# Design review: a nanobody against Cas2

The starting design is a 121-residue nanobody that sits across the β-strands of its target, the CRISPR-associated endoribonuclease Cas2 from Chondromyces crocatus. Every structure and binding verdict here comes from computation rather than experiment.

Target sequence: MENPVNDRPRKPWKAERPGAALGRSEPGPAHLLAIFDVSDDRARRKLTELCKDYGLTRFQWSAFEGQLTRNRREELFDRGKRLLDDAVGGGRFFIVGIGAREQAESLRLDTPGRPAPAPKEGP

Starting design: EVQLVESGGGTVQPGGSLRLSCEVSGTNFRILVMGWDRQAPGKQRELVATIISTGKIKYADSVKGRFAISRDKDKNTVYLEMNNLKPEDTAVYYCDVITWDTRRGNVNFSWGQGTQVTVSS

Backbone model:
């Protein structure tokens, strides 16, 4: 059964580890990074506040770390997607697991967002 | 693209110590997380220790108080001091790294070939 043309939803990308097996599954919160690369200043500020609202701690400009359950991780990702869909020039948003098991569940978004406004012309 | 060079493994008696090191080299990267995993014979790979770029550290419960992770930011090198080694610590130890690719704006996962640590009684 072939799938139809895929849209780009919450598909994790492959880790480049050689044949590593995942460790045992943990039901509780997982340690992760939330990282974004966004040129639109308003969208970047909103993503920063969103990560803080989810209890994550900034450790670099647009990079946060903390612990989230699977449900809260998916929720954060979906809310971040809505912000980036409305951002001028779009951006990238990653939720990256720390550890071999968590790597397999990482999420990535790369979106064009809204086009930049055309330059204004003088009279 | 990054490359990892691991060193420091070997064979020691129970109660002994070893220091592993892993140097990260390459271009157009920023290190976000460095760490160590291990895989014992017949066991699944498990996380041992991680350190993020701010210095925040996490250990597996099985090694707390015996192992110490540290980094040298100037050399992009992570260390694992392993003290009071036990036969249960026998495994292949892998350095692993999460990097930001500054040219492409992407997250990369990289790890080394592994170094054997053997604790024999």
């Amino acid at each position: 059964m072939e799938n139809p043309v895929n849209d780009r939803p919450r598909k994790p990308w492959k880790a480049e580890r050689p044949g590593a097996a995942l460790g045992r599954s943990e039901p509780g919160p997982a340690h992760l990074l939330a990282i974004f690369d966004v040129s639109d200043d308003r969208a970047r500020r909103k993503l920063t506040e969103l990560c803080k609202d989810y209890g994550l701690t900034r450790f670099q400009w647009s990079a946060f770390e903390g612990q989230l359950t699977r449900n809260r991780r998916e929720e954060l990702f979906d809310r971040g997607k809505r912000l980036l869909d409305d951002a001028v020039g779009g951006g990238r948003f990653f939720i990256v697991g720390i550890g071999a098991r968590e790597q397999a569940e990482s999420l990535r978004l790369d979106t064009p967002g809204r086009p930049a406004p055309a330059p204004k012309e003088g009279p | 693209e990054v490359q990892l060079v691991e060193s420091g493994g070997g064979t020691v008696q129970p109660g002994g110590s070893l220091r592993l090191s892993c140097e990260v080299s390459g271009t157009n990267f920023r290190i976000l997380v460095m760490g160590w995993d291990r895989q014992a014979p017949g066991k699944q790979r498990e996380l041992v220790a991680t350190i993020i770029s701010t210095g925040k550290i996490k250990y597996a419960d099985s090694v707390k108080g015996r192992f110490a992770i540290s980094r040298d930011k100037d050399k992009n090198t992570v260390y694992l001091e392993m003290n009071n080694l036990k036969p249960e610590d026998t495994a292949v130890y892998y350095c692993d790294v999460i990097t930001w690719d500054t040219r492409r704006g992407n997250v990369n996962f990289s790890w080394g070939q592994g170094t054997q640590v053997t604790v024999s009684s």

Numbering is sequential along each chain, not by an antibody scheme. The binder's CDR1 rests on target L33, F59 and I98, and CDR2 meets target F59, Q60, E65 and I98. CDR3 covers target I35, F94 and V96 and makes backbone hydrogen bonds to target R92.

## The loops over the target's strands

Trial 1. Predicted affinity for L32M+W100I: severely compromised. Binder L32 in CDR1 lies against target L33 and F59, and W100 in CDR3 against target I35, D37 and F94. The variant has no reliable pose. Losing the broad indole ring may matter, but the edits cannot be separated.

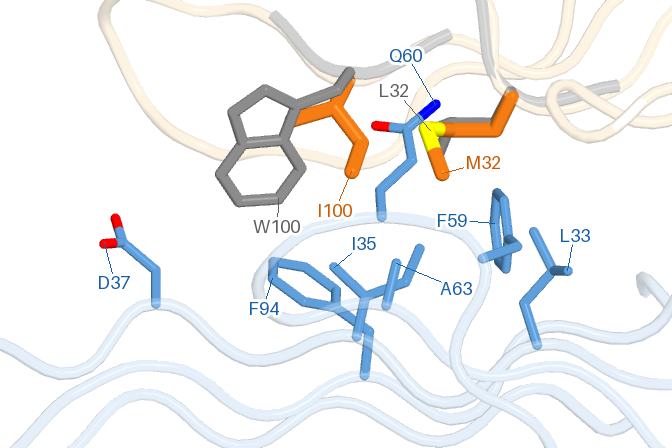
L32M+W100I laid onto the earlier pose, with old side chains gray, new ones orange, and target residues including L33, I35, F59 and F94 blue. Each close-up shows one of several predicted models, with close polar atoms joined by dashes; only those that persist from model to model count as bonds in the text.

Trial 2. T50E+I52V is predicted to bind far more loosely than the working design. In CDR2, T50 touches target I98, while I52 touches target F59 and E65. A charge beside a hydrophobic residue and a shorter side chain could each hurt, though no dependable pose shows which.

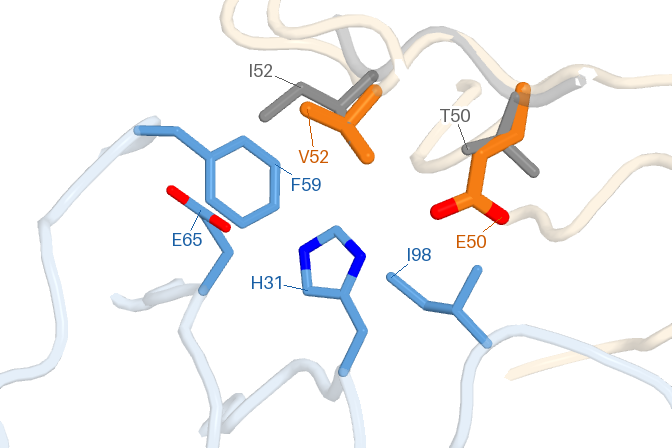
T50E+I52V overlaid on the earlier pose, near target F59, E65 and I98.

Trial 3. L32N+V33T yields a binder expected to grip much less firmly. The original CDR1 pair covers target L33, F59 and I98. The variant's placement is uncertain, but polar groups plausibly suit this greasy patch poorly.

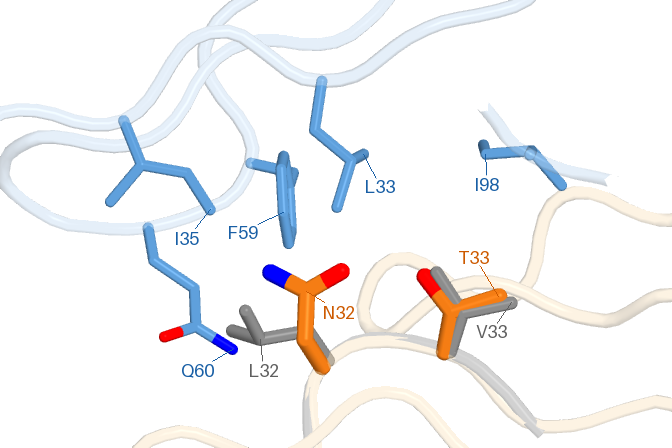
L32N+V33T overlaid on the earlier pose, near target L33, F59 and I98.

Trial 4. Predicted binding after F109W: reduced. In CDR3, F109 nestles against target W13, V96 and Q103. The larger ring may not fit there, although its contacts cannot be assigned.

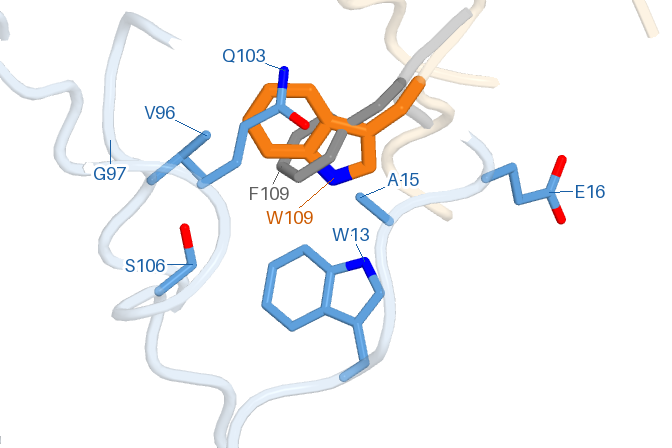
F109W overlaid on the earlier pose, near target W13, V96 and Q103.

Trial 5. The computed binding outlook for G105R+V107I is negative. Binder G105 makes a backbone hydrogen bond to target R92, and binder V107 rests on target F94 and V96. Both edits add bulk to CDR3, but the pose is unresolved and neither can be singled out.

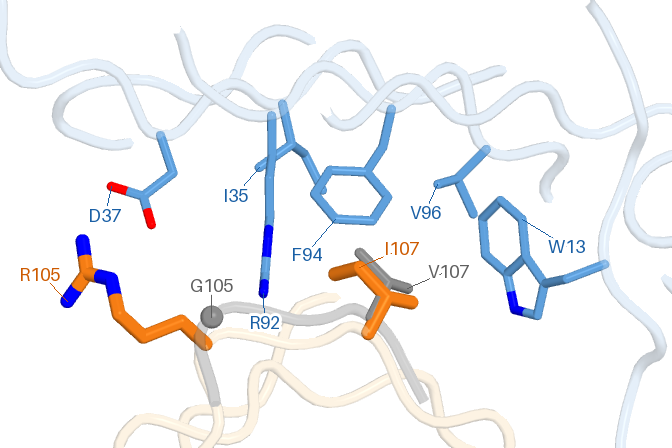
G105R+V107I overlaid on the earlier pose, near target D37, R92, F94 and V96.

Trial 6. Predicted affinity for S53Y+W100P: severely compromised. Binder S53 in CDR2 hydrogen-bonds to target Q60, where tyrosine may be too large. Proline removes the W100 ring from target I35 and F94 and could distort CDR3. No trustworthy pose tests either idea.

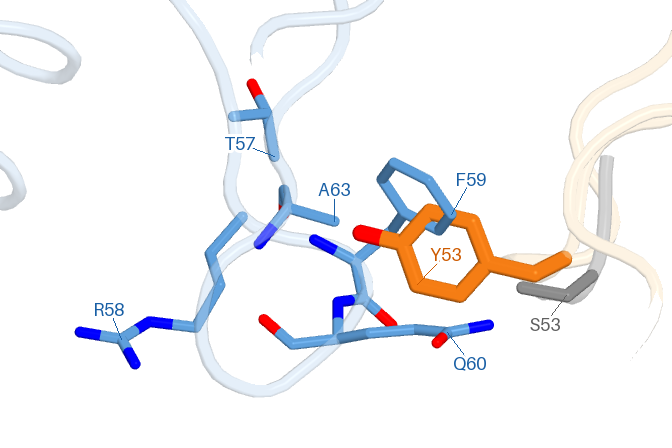
S53Y overlaid on the earlier pose, near target F59 and Q60.

Trial 7. R30S is predicted to bind more loosely than the working design. R30 in CDR1 only grazes target Q60, and the variant has no settled pose, so the contacts do not explain the loss.

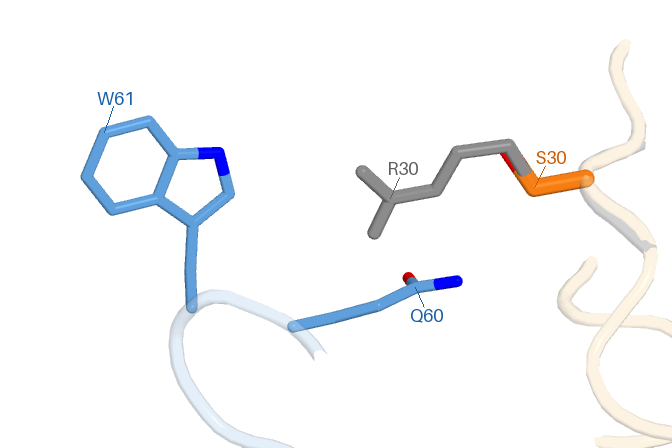
R30S overlaid on the earlier pose, near target Q60 and W61.

Trial 8. I98P yields a binder expected to grip much less firmly. Binder I98 in CDR3 leans on the target's own I98. The variant cannot be placed reliably; proline, lacking a backbone NH, may disturb the loop's base as well as this packing. The starting design remains the working design.

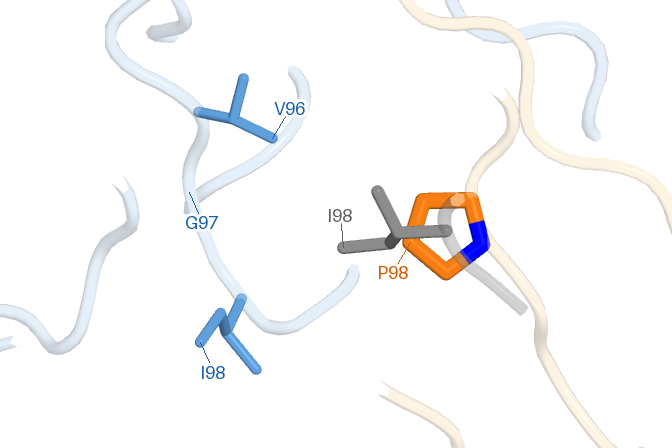
Binder I98P overlaid on the earlier pose, near target V96, G97 and I98.

## CDR3 beside target R92

Trial 9. Predicted binding after N106D: improved. Binder N106 merely brushes target R92, F94 and R108, whereas D106 forms a salt bridge with R108. Aspartate keeps nearly the same shape and adds a complementary charge, which likely explains the gain. N106D enters the working design.

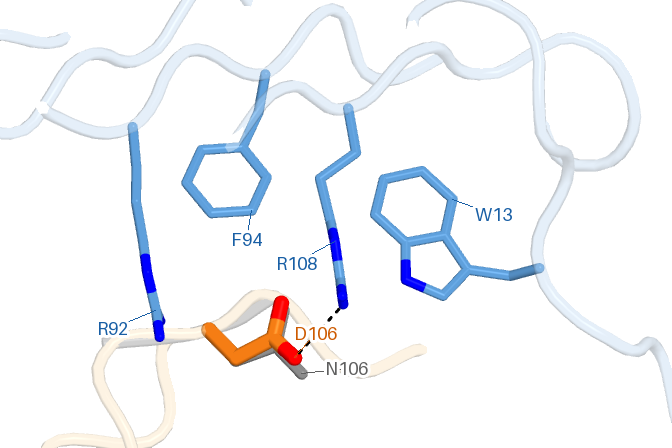
N106D near target R92, F94 and R108.

Trial 10. The computed binding outlook for G105R is strongly negative. With glycine, the binder's backbone bonds to target R92; with arginine, no convincing pose emerges. Glycine allows backbone shapes that other residues resist, which may matter in this version of the loop.

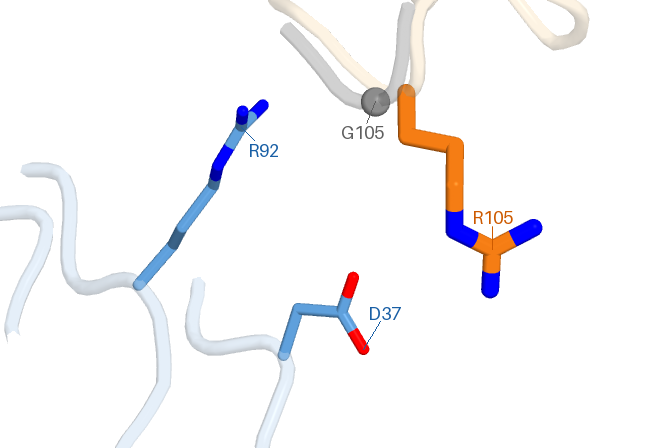
G105R overlaid on the earlier pose, near target D37 and R92.

Trial 11. Predicted affinity for L32T+G105Y: severely compromised. Threonine shortens the CDR1 side chain that meets target L33, and tyrosine adds a ring where CDR3 bonds to target R92. Either could be responsible, and the new contacts are unknown.

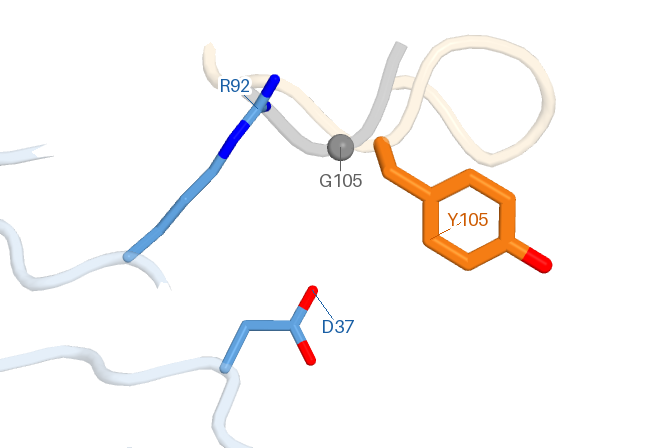
G105Y overlaid on the earlier pose, near target D37 and R92.

Trial 12. T99S+G105R is predicted to bind far more tightly than the working design. Binder R105 keeps the backbone bond to target R92 and adds a salt bridge to target D37, while framework W111 gains packing on target Q103. Binder position 99 has no steady target contact before or after, yet T99S is all that separates this variant from trial 10. Serine may let CDR3 accommodate the arginine, though T99S is never tried alone. Both edits carry forward.

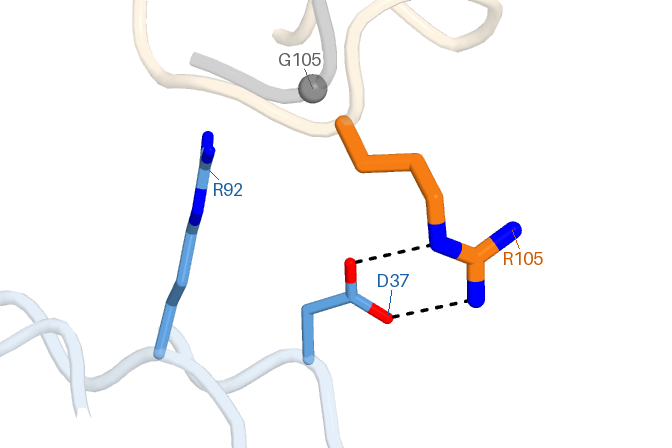
G105R near target D37 and R92.

## Around target F59 and the loop at target I98

Trial 13. S53V+D96Q yields a binder expected to grip more firmly. In CDR2, V53 trades a hydrogen bond to target Q60 for packing on target F59 and Q60. At the base of CDR3, Q96 bonds to the backbone of target G99, whereas D96 bonded to target Q103. Binder I52, K58 and D106 gain contacts with target H31, Q67 and F94 respectively, while binder W111 loses its packing on Q103. The credit cannot be divided, and both edits carry forward.

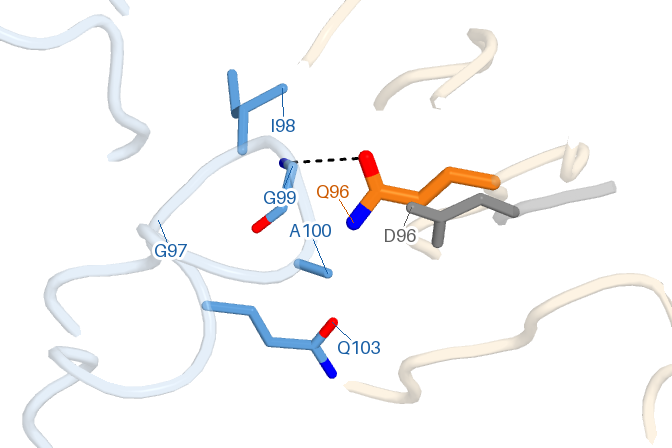
D96Q near target G99, A100 and Q103.

Trial 14. Predicted binding after V33I: reduced. V33 in CDR1 touches target L33 and I98, but isoleucine retains only I98. The extra carbon seems to spoil a close fit between them.

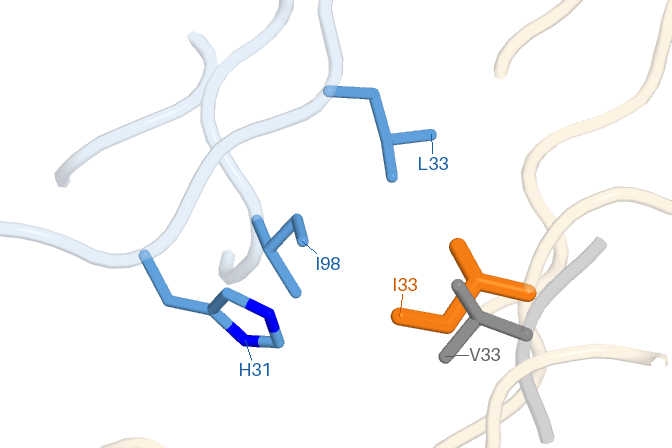
V33I near target H31, L33 and I98.

Trial 15. The computed binding outlook for Q96A is negative. Alanine cannot make glutamine's hydrogen bond to target G99. Framework D37 also loses its bond to the backbone of target A100, and framework W111 shifts its packing from target G99 and A100 to Q103. Glutamine may help seat this target loop against the framework.

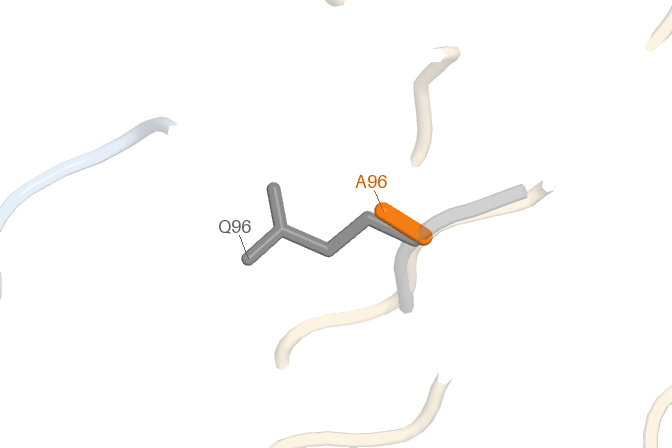
Q96A with the old binder laid onto the new pose and no target residue near enough to draw.

Trial 16. Predicted affinity for I98F: severely compromised. Binder I98 touches target V96 and I98, and phenylalanine extends this to target L33 and G97. Framework Q44 also gains packing on target R101. However, binder Q96 and W111 lose their hydrogen bonds to target G99 and Q103, and binder I52 leaves target H31. The ring appears to win local contact by unsettling the wider interface.

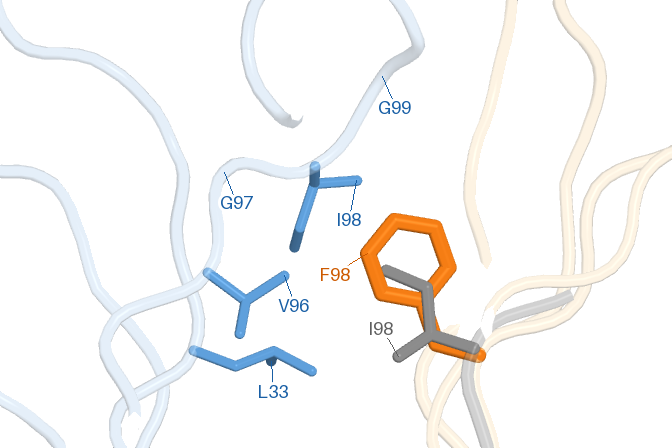
Binder I98F near target L33, V96, G97 and I98.

Trial 17. Q96D+D106N is predicted to bind more loosely than the working design. These reversions remove the hydrogen bond to target G99 and the salt bridge to target R108, although binder N106 still touches target F94. Binder L47 gains contact with G99, but binder W111 leaves target G99 and A100, and binder K58 loses target Q67. The result agrees with trials 9 and 15 without isolating either edit.

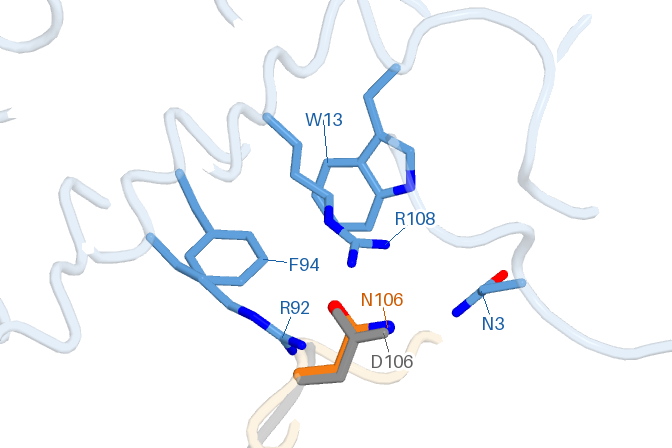
D106N with the old binder laid onto the new pose, near target R92, F94 and R108.

## The whole interface

The best design comes from trial 13 and carries S53V+D96Q+T99S+G105R+N106D. It has a confidently modelled interface and far better predicted binding than the start.

Final design: EVQLVESGGGTVQPGGSLRLSCEVSGTNFRILVMGWDRQAPGKQRELVATIIVTGKIKYADSVKGRFAISRDKDKNTVYLEMNNLKPEDTAVYYCQVISWDTRRRDVNFSWGQGTQVTVSS

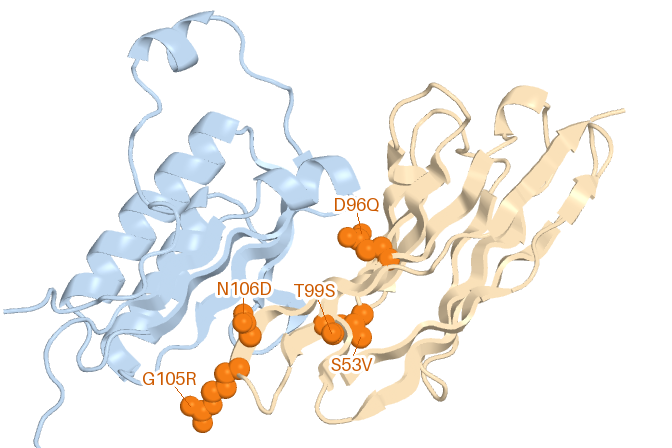
The final complex, with the target pale blue, the binder pale orange and side chains that differ from the start as orange spheres.

The predictions favor a closely fitted hydrophobic core. Aliphatic binder residues L32, V33, I52 and I98 cover target L33, F59, V96 and I98, with V53 accepted alongside. The binder's aromatic W100 and F109, together with V107, cover target I35, F94 and V96. Several of these positions are edited only in pairs, so their individual needs are less certain.

Around that core, the predictions favor an aspartate at binder 106 facing target R108, a glutamine at binder 96 reaching the backbone of target G99, and retention of binder R30 near target Q60. Arginine at binder 105 is favored only alongside S99. Its backbone bond to target R92 persists in the final model, while its salt bridge to target D37 is not seen there.

The predictions argue against enlarging binder V33, I98 or F109 and against proline at binder 98. More tentatively, they disfavor added polarity over the hydrophobic patch and removal of the binder's W100 ring.